A helical minibinder for glutathione peroxidase

The target was glutathione peroxidase, a member of an enzyme family that reduces peroxides. Its site consisted mostly of loops, which presented exposed backbone, several leucines, a lysine and a tryptophan alongside a phenylalanine from a helix.

Target sequence: MTSIYTFSARTLGGDTIGLDRYQGKVLLIVNTASQCGFTPQYAGLQKLQDDYASRGFDVLGFPCNQFGKQEPGDAEQIGSFCEKNYGVSFQMFDKIDVNGADAHPLYKYLTGEAPGLLGLEAIKWNFTKFLIGRDGTVLKRYAPLTKPESITDDIEKAL

Starting binder, 88 residues: HMTSRELRREARRLARELARLAAELARYDIDDEEVIEGKTESPRLLAEVRAALRNGAPDAELRRLIQELQDMIEMNREMLADFDRALQ

Here is the predicted structure of the unmutated complex.
């Protein structure tokens, strides 16, 4: 049975890691950007990481330049921005596509498991979120406008 | 660079456009979380922008609100395009 654990992704540091390393954890997977009006959501995401990490939770951030070209920088620039401006300590990955023929396989899986508007799978904007259960299954998709702090009840239920 | 007067003019222009798009989105009676949040968040942002203009907000706050307006406008346009594709 397919789960997120069958995929791998390149970290900002340049390593490729298998997502099976997150077996047993609740995850929040988010496509991100540094130059978006929603970029202040990094603060809420970091707070979720801080509040829940010890109980088996991680945020996974995937930078994406497909929405308004709001993530133009390279991995070093993205990493520096996240740490310097928001103190991000959760795992950030190398920039990917989330829509289209060249979408990362993980995102083809996520959008297929939790389609959005009218069953349409495409990601609509920066900061779309996917909650992943401890067994690697997709539990829920959250719109870009859903603030991270509003997800705490769902995280609690999944822990 | 924009003057304070130009920032206020741009904020008002973008607010009118967002209001137009939000009204168009509201015509769709679709029980979907993305639609429901768009219907909720656009009026909330518009109210914030109107208050900022009324109260003489600093240029830095207007620039932040202008960025949020621009992103919200583009996201609403994408949702409406999805409706056109799905409902045709």
């Amino acid at each position: 049975m397919t789960s997120i654990y069958t995929f791998s992704a390149r970290t900002l540091g340049g390593d490729t890691i298998g997502l099976d390393r997150y077996q047993g954890k609740v995850l929040l997977i988010v496509n991100t950007a540094s130059q978006c009006g929603f970029t202040p959501q990094y603060a809420g995401l970091q707070k979720l990481q801080d509040d829940y990490a010890s109980r088996g939770f991680d945020v996974l951030g995937f930078p994406c330049n497909q929405f308004g070209k709001q993530e133009p920088g390279d991995a070093e620039q993205i990493g520096s921005f996240c740490e310097k401006n928001y103190g991000v300590s959760f795992q950030m990955f190398d920039k990917i596509d989330v829509n289209g023929a060249d979408a990362h396989p993980l995102y083809k899986y996520l959008t297929g498991e939790a389609p959005g508007l009218l069953g349409l799978e495409a990601i609509k904007w920066n900061f779309t979120k996917f909650l992943i259960g401890r067994d690697g299954t997709v539990l829920k998709r959250y719109a870009p406008l859903t603030k991270p702090e509003s997800i705490t009840d769902d995280i609690e239920k999944a822990l | 660079h924009m003057t304070s007067r130009e920032l206020r003019r741009e904020a008002r222009r973008l607010a009118r456009e967002l209001a137009r798009l939000a009204a168009e989105l509201a015509r769709y009676d679709i029980d979907d979380e993305e639609v429901i949040e768009g219907k909720t968040e656009s009026p909330r942002l518009l109210a914030e922008v109107r208050a900022a203009l009324r109260n003489g907000a600093p240029d830095a706050e207007l620039r932040r609100l202008i960025q949020e307006l621009q992103d919200m406008i583009e996201m609403n346009r994408e949702m409406l395009a999805d409706f056109d594709r799905a409902l045709q």

All structures were predicted, and every verdict on binding came from evaluating those models, with nothing measured.

The starting binder met the site through its second and third helices and the loop before the second. Each candidate carried one or two binder mutations and was compared with the incumbent, the best design up to that point. Its mutations were kept only if it displaced the incumbent.

The first candidate had phenylalanine in place of Asp32 and tyrosine in place of Glu34, and it ranked worse. Asp32 had rested against target Leu117, while Glu34 had made a hydrogen bond to that leucine's backbone and a salt bridge to target Arg141. The candidate could not be placed reliably on the target. Losing the charge pairing may have mattered, but the two mutations were not separated.

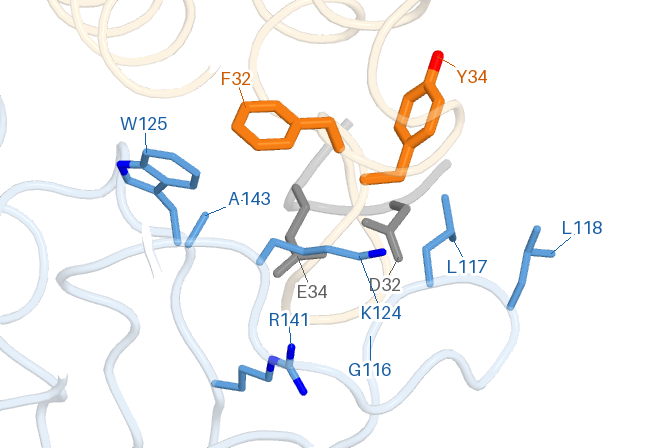
Tyrosine in place of Glu34 and phenylalanine in place of Asp32 near target Leu117 and Arg141, with old side chains gray, new ones orange and target residues blue. Each close-up shows one of several predicted models, with close polar atoms joined by dashes; the text follows the consensus of the predictions, so the two can differ.

With aspartate in place of Glu37, predicted affinity fell. The glutamate had formed hydrogen bonds to both the backbone and side chain of target Thr146. Aspartate, one methylene shorter, may have lacked the reach, although the modelled complex was too uncertain to show this.

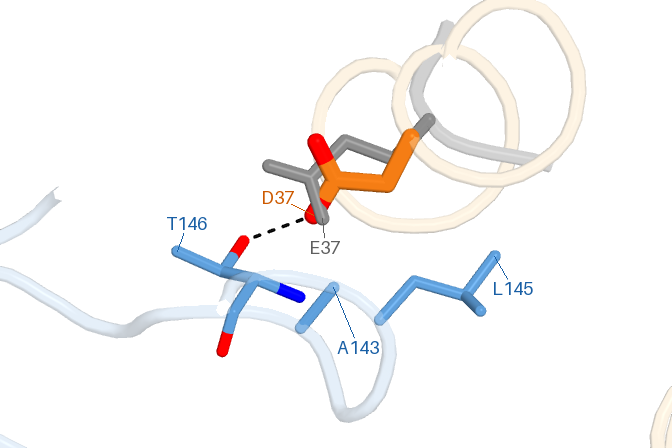
Aspartate in place of Glu37, with target Ala143, Leu145 and Thr146.

Methionine in place of Leu53, together with asparagine in place of Glu78, left the ranking essentially unchanged. Position 53 made no lasting contact with the target in either form. Glu78 had only grazed target Lys124, whereas asparagine formed a hydrogen bond to its backbone. Elsewhere, contacts were both gained and lost, perhaps cancelling out.

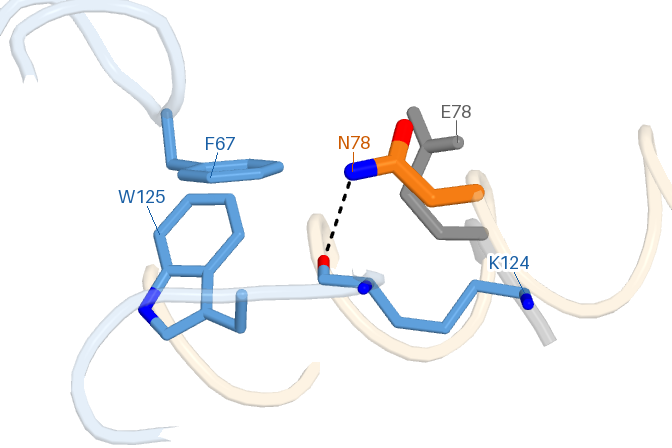
Asparagine in place of Glu78, beside target Phe67, Lys124 and Trp125.

The next candidate combined asparagine in place of Glu78 with isoleucine in place of Phe83, and the calculation favored it. Asn78 again bonded to the backbone of target Lys124 and now packed against that residue too. Phe83 had lain against target Leu117 and Leu118, while the smaller isoleucine merely brushed target Leu120. A neutral amide suits exposed backbone, but the earlier pairing with Asn78 had brought no gain, so neither mutation could take sole credit. Both entered the incumbent.

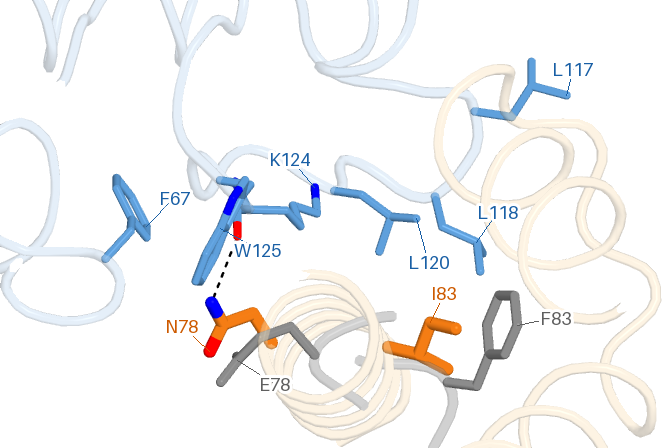
Asparagine in place of Glu78 and isoleucine in place of Phe83, with target Leu117, Leu118, Leu120 and Lys124.

Phenylalanine in place of Glu37 weakened the modelled interaction. The ring preserved packing against target Ala143 and Leu145, but the glutamate's hydrogen bonds to the backbone of target Leu145 and Thr146 disappeared. Nonpolar bulk was apparently a poor substitute for a polar group beside this loop.

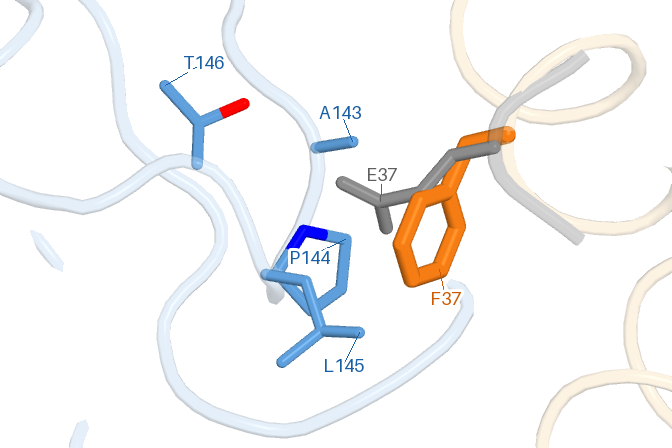
Phenylalanine in place of Glu37, next to the target loop from Ala143 to Thr146.

Predicted affinity rose sharply with glycine in place of Glu74. The glutamate had leaned on target Trp125, which glycine scarcely touched. Binder Asp71 now gained a hydrogen bond to that tryptophan and packing against target Phe38, and binder Gln67 reached target Cys36. Glycine usually costs a helix some stability, but removing the side chain here probably let its neighbors settle closer. This candidate became the incumbent.

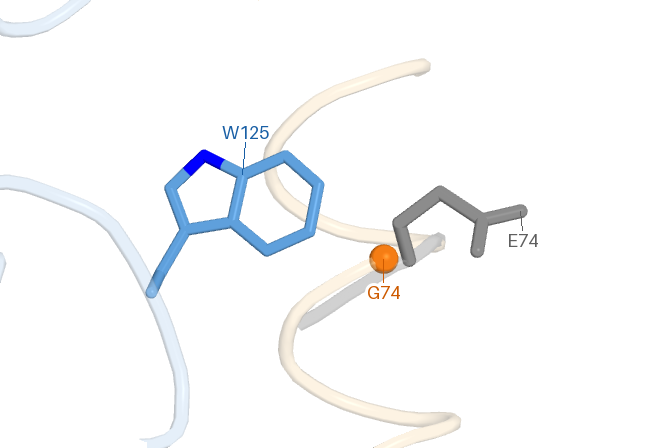
Glycine in place of Glu74, opposite target Trp125.

A candidate with leucine in place of Asp31 and tryptophan in place of Asp71 ranked far worse. Asp31 had been marginal to the interface, whereas Asp71 had made hydrogen bonds to the target's Gln70, Trp125 and Gly37 backbone. No dependable arrangement of the complex emerged. A bulky indole in that polar network seemed the likelier cause, though it was not tested alone.

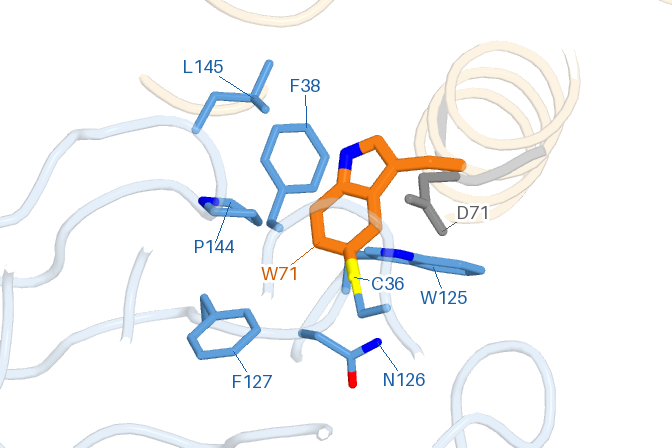
Tryptophan in place of Asp71, among target Cys36, Phe38, Trp125 and Pro144.

Tryptophan in place of Asp31, paired with glutamate in place of Asn78, was strongly disfavored by the calculation. The tryptophan found no consistent partner on the target. Glu78 still packed against target Lys124 but lost the backbone hydrogen bond. This suggested a need for the amide, which can donate a hydrogen bond as a carboxylate cannot, although Trp31 may have shared the blame.

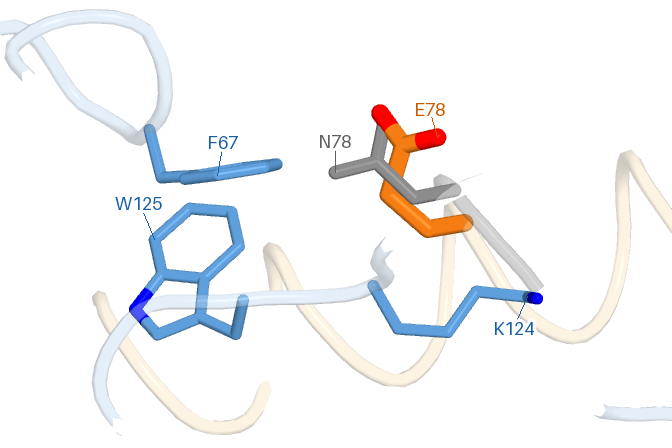
Glutamate in place of Asn78, with target Phe67, Lys124 and Trp125.

With asparagine in place of Asp82, the modelled interaction got weaker. Packing against target Leu120 and Lys124 survived, but the salt bridge to that lysine was lost, as were hydrogen bonds to the backbone of target Glu121 and Ala122. Since the two side chains are nearly the same size, the negative charge was probably what counted.

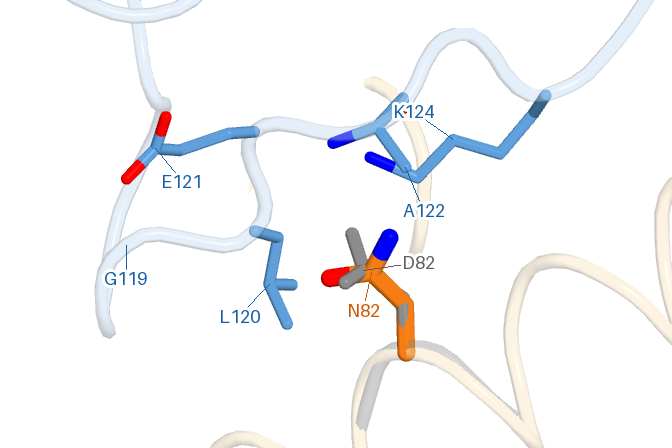
Asparagine in place of Asp82, near target Leu120, Glu121, Ala122 and Lys124.

Valine in place of Met79 made little difference to predicted affinity. Methionine had packed against target Lys124, while the shorter valine only skimmed it and target Leu117. Binder Glu34 picked up contact with the lysine, possibly in compensation, and the incumbent stayed as it was.

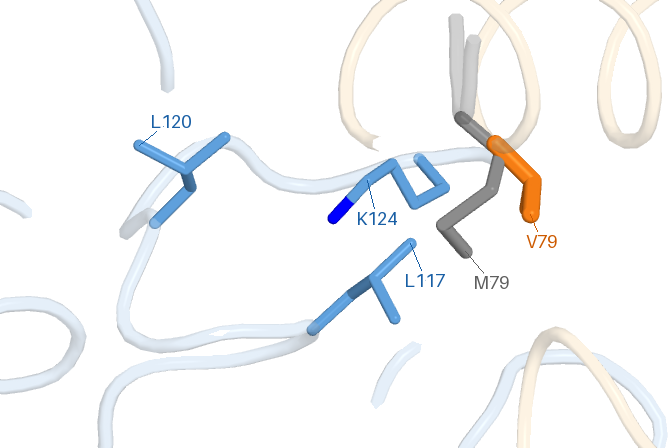
Valine in place of Met79, with target Leu117, Leu120 and Lys124.

A candidate carrying aspartate in place of Glu37 and methionine in place of Glu68 ranked better. Asp37 stayed against target Leu145 but gave up the hydrogen bond to its backbone. Glu68 had lacked a stable contact, whereas methionine lay against target Gly37 and Phe38, a surface suited to a flexible nonpolar chain. Binder Glu33 also gained contacts with target Ala143 and Thr146. Since Asp37 alone had been disfavored in the starting design, Met68 was the more plausible source of the gain, though it was never isolated. Both were carried forward.

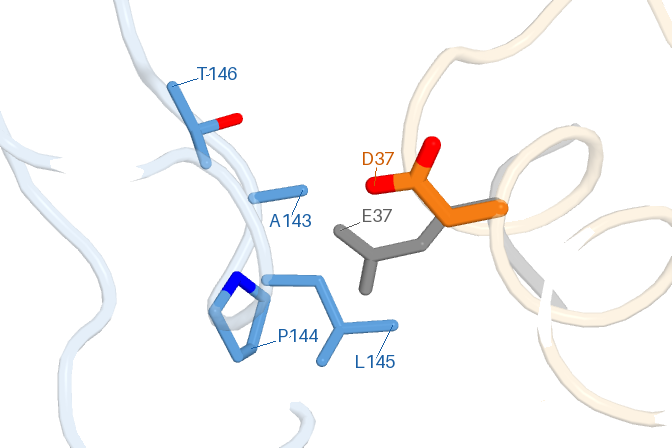
Aspartate in place of Glu37, alongside target Ala143, Pro144, Leu145 and Thr146.

The ranking held about level with glutamate in place of Asp31. The aspartate had made no persistent contact, and the longer acid only just reached target Leu117, as might be expected of a conservative mutation at the rim. It was not retained.

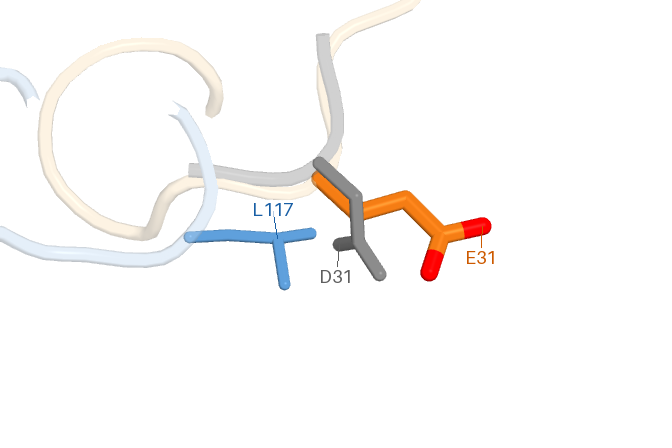
Glutamate in place of Asp31, near target Leu117.

Isoleucine in place of Val35 and glutamate in place of Asp71 together made predicted affinity fall steeply. Ile35 added packing against target Leu120, where valine had lacked a regular partner. Glu71 kept the aspartate's hydrogen-bond partners and traded packing against target Phe38 for target Cys36. These contacts did not explain so large a loss.

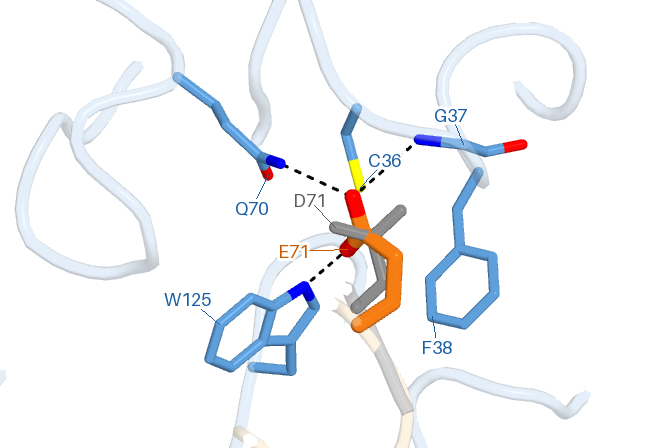
Glutamate in place of Asp71, with target Cys36, Gly37, Phe38, Gln70 and Trp125.

With valine in place of Asp71 and leucine in place of Met75, the modelled interaction became much weaker. Valine still touched target Phe38 and Trp125 but could make none of the carboxylate's hydrogen bonds. Leucine kept the methionine's contacts with target Trp125, Pro144 and Leu145 and added target Phe38 and Lys124. The broader packing apparently could not replace the polar network, although leucine's own effect remained unknown.

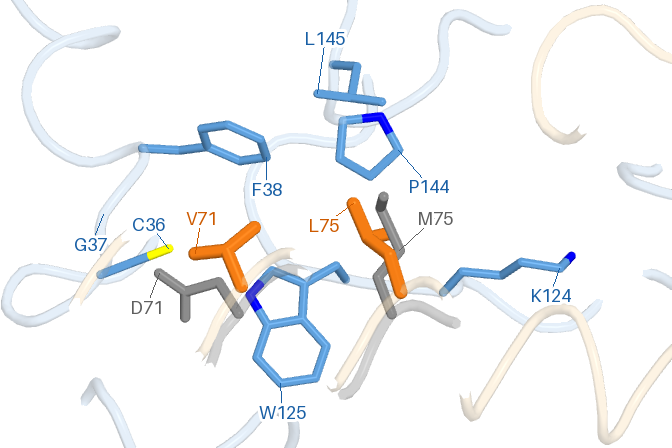
Valine in place of Asp71 and leucine in place of Met75, with target Phe38, Trp125, Pro144 and Leu145.

Another candidate had tyrosine in place of Ile30 and tryptophan in place of Ala86, and it ranked far worse. Both original residues had packed against target Leu118. Two large rings may have crowded that leucine, but the prediction gave no trustworthy placement in which to check.

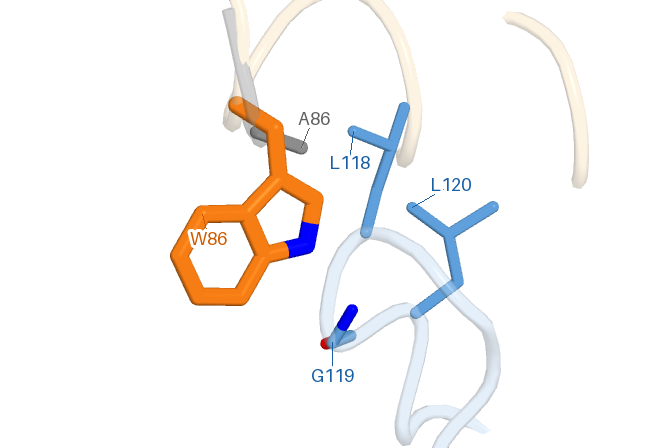
Tryptophan in place of Ala86, overlaid on the incumbent's pose beside target Leu118, Gly119 and Leu120.

Glutamate in place of Asp71, this time alone, was disfavored by the calculation. It kept the hydrogen bonds to the target's Gly37 backbone and Gln70 but lost the one to target Trp125, and binder Met68 slipped off target Gly37. With the charge unchanged, the extra methylene probably spoiled a close fit. The steeper fall when Ile35 was also present suggested that it had added a cost.

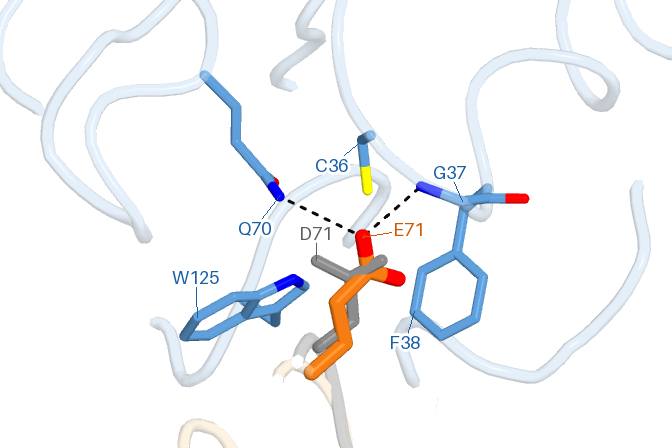
Glutamate in place of Asp71, facing target Cys36, Gly37, Gln70 and Trp125.

Valine in place of Met79 was tried again, now in the incumbent containing Asp37 and Met68, and predicted affinity rose. In this setting methionine hardly met target Lys124, whereas valine packed against it. Binder Asp71 also gained contact with target Cys36, and binder Met75 with target Phe38. The compact side chain may have helped the helix seat itself, but its earlier neutral result indicated that the benefit depended on the surrounding sequence. The mutation was kept.

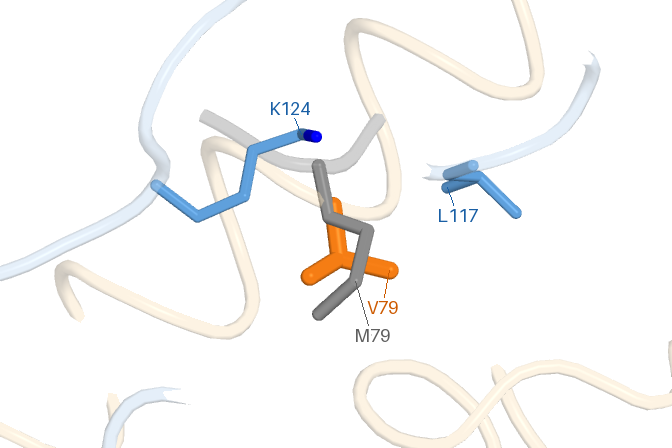
Valine in place of Met79, beside target Leu117 and Lys124.

That candidate was the best overall, ranking far better than the start and having a confidently predicted interface. It differed from the start by Asp37, Met68, Gly74, Asn78, Val79 and Ile83.

Final binder: HMTSRELRREARRLARELARLAAELARYDIDDEEVIDGKTESPRLLAEVRAALRNGAPDAELRRLIQMLQDMIGMNRNVLADIDRALQ

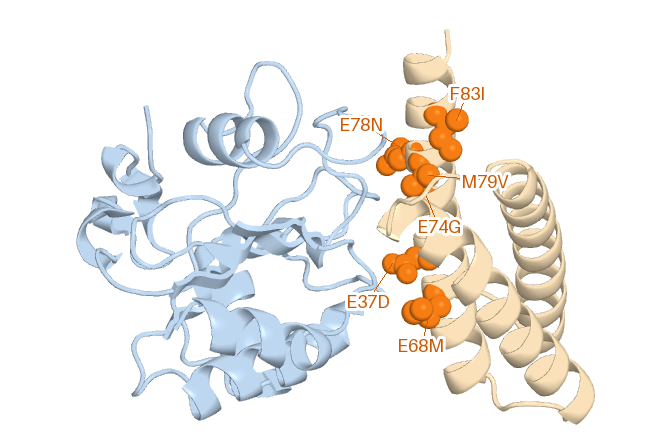
The whole final complex, with the target pale blue, the binder pale orange and the side chains that differ from the start as orange spheres.

The predictions favored a binder whose third helix carried closely fitted polar groups. These were a short carboxylate at position 71 for the target's Gly37 backbone, Gln70 and Trp125, an amide at 78 for the backbone of target Lys124, and a negative charge at 82 for that lysine's side chain. Glycine was much preferred to glutamate at 74, probably because it left room beside the tryptophan. Around this core, binder methionines at 68, 72 and 75 covered the nonpolar patch around target Phe38 and Leu145, and valine at 79 helped once Asp37 and Met68 were present. Modest aliphatic side chains at binder positions 30, 35, 83 and 86 met the target's leucine-rich loop.

The calculation disfavored lengthening binder Asp71, neutralizing Asp82 and putting phenylalanine at 37. It also disfavored the paired mutations that removed the acid at 71 or the amide at 78, and those that placed aromatic rings at 32 and 34 or at 30 and 86. At this site, predicted affinity appeared to depend more on side chains of suitable length and polarity than on added bulk.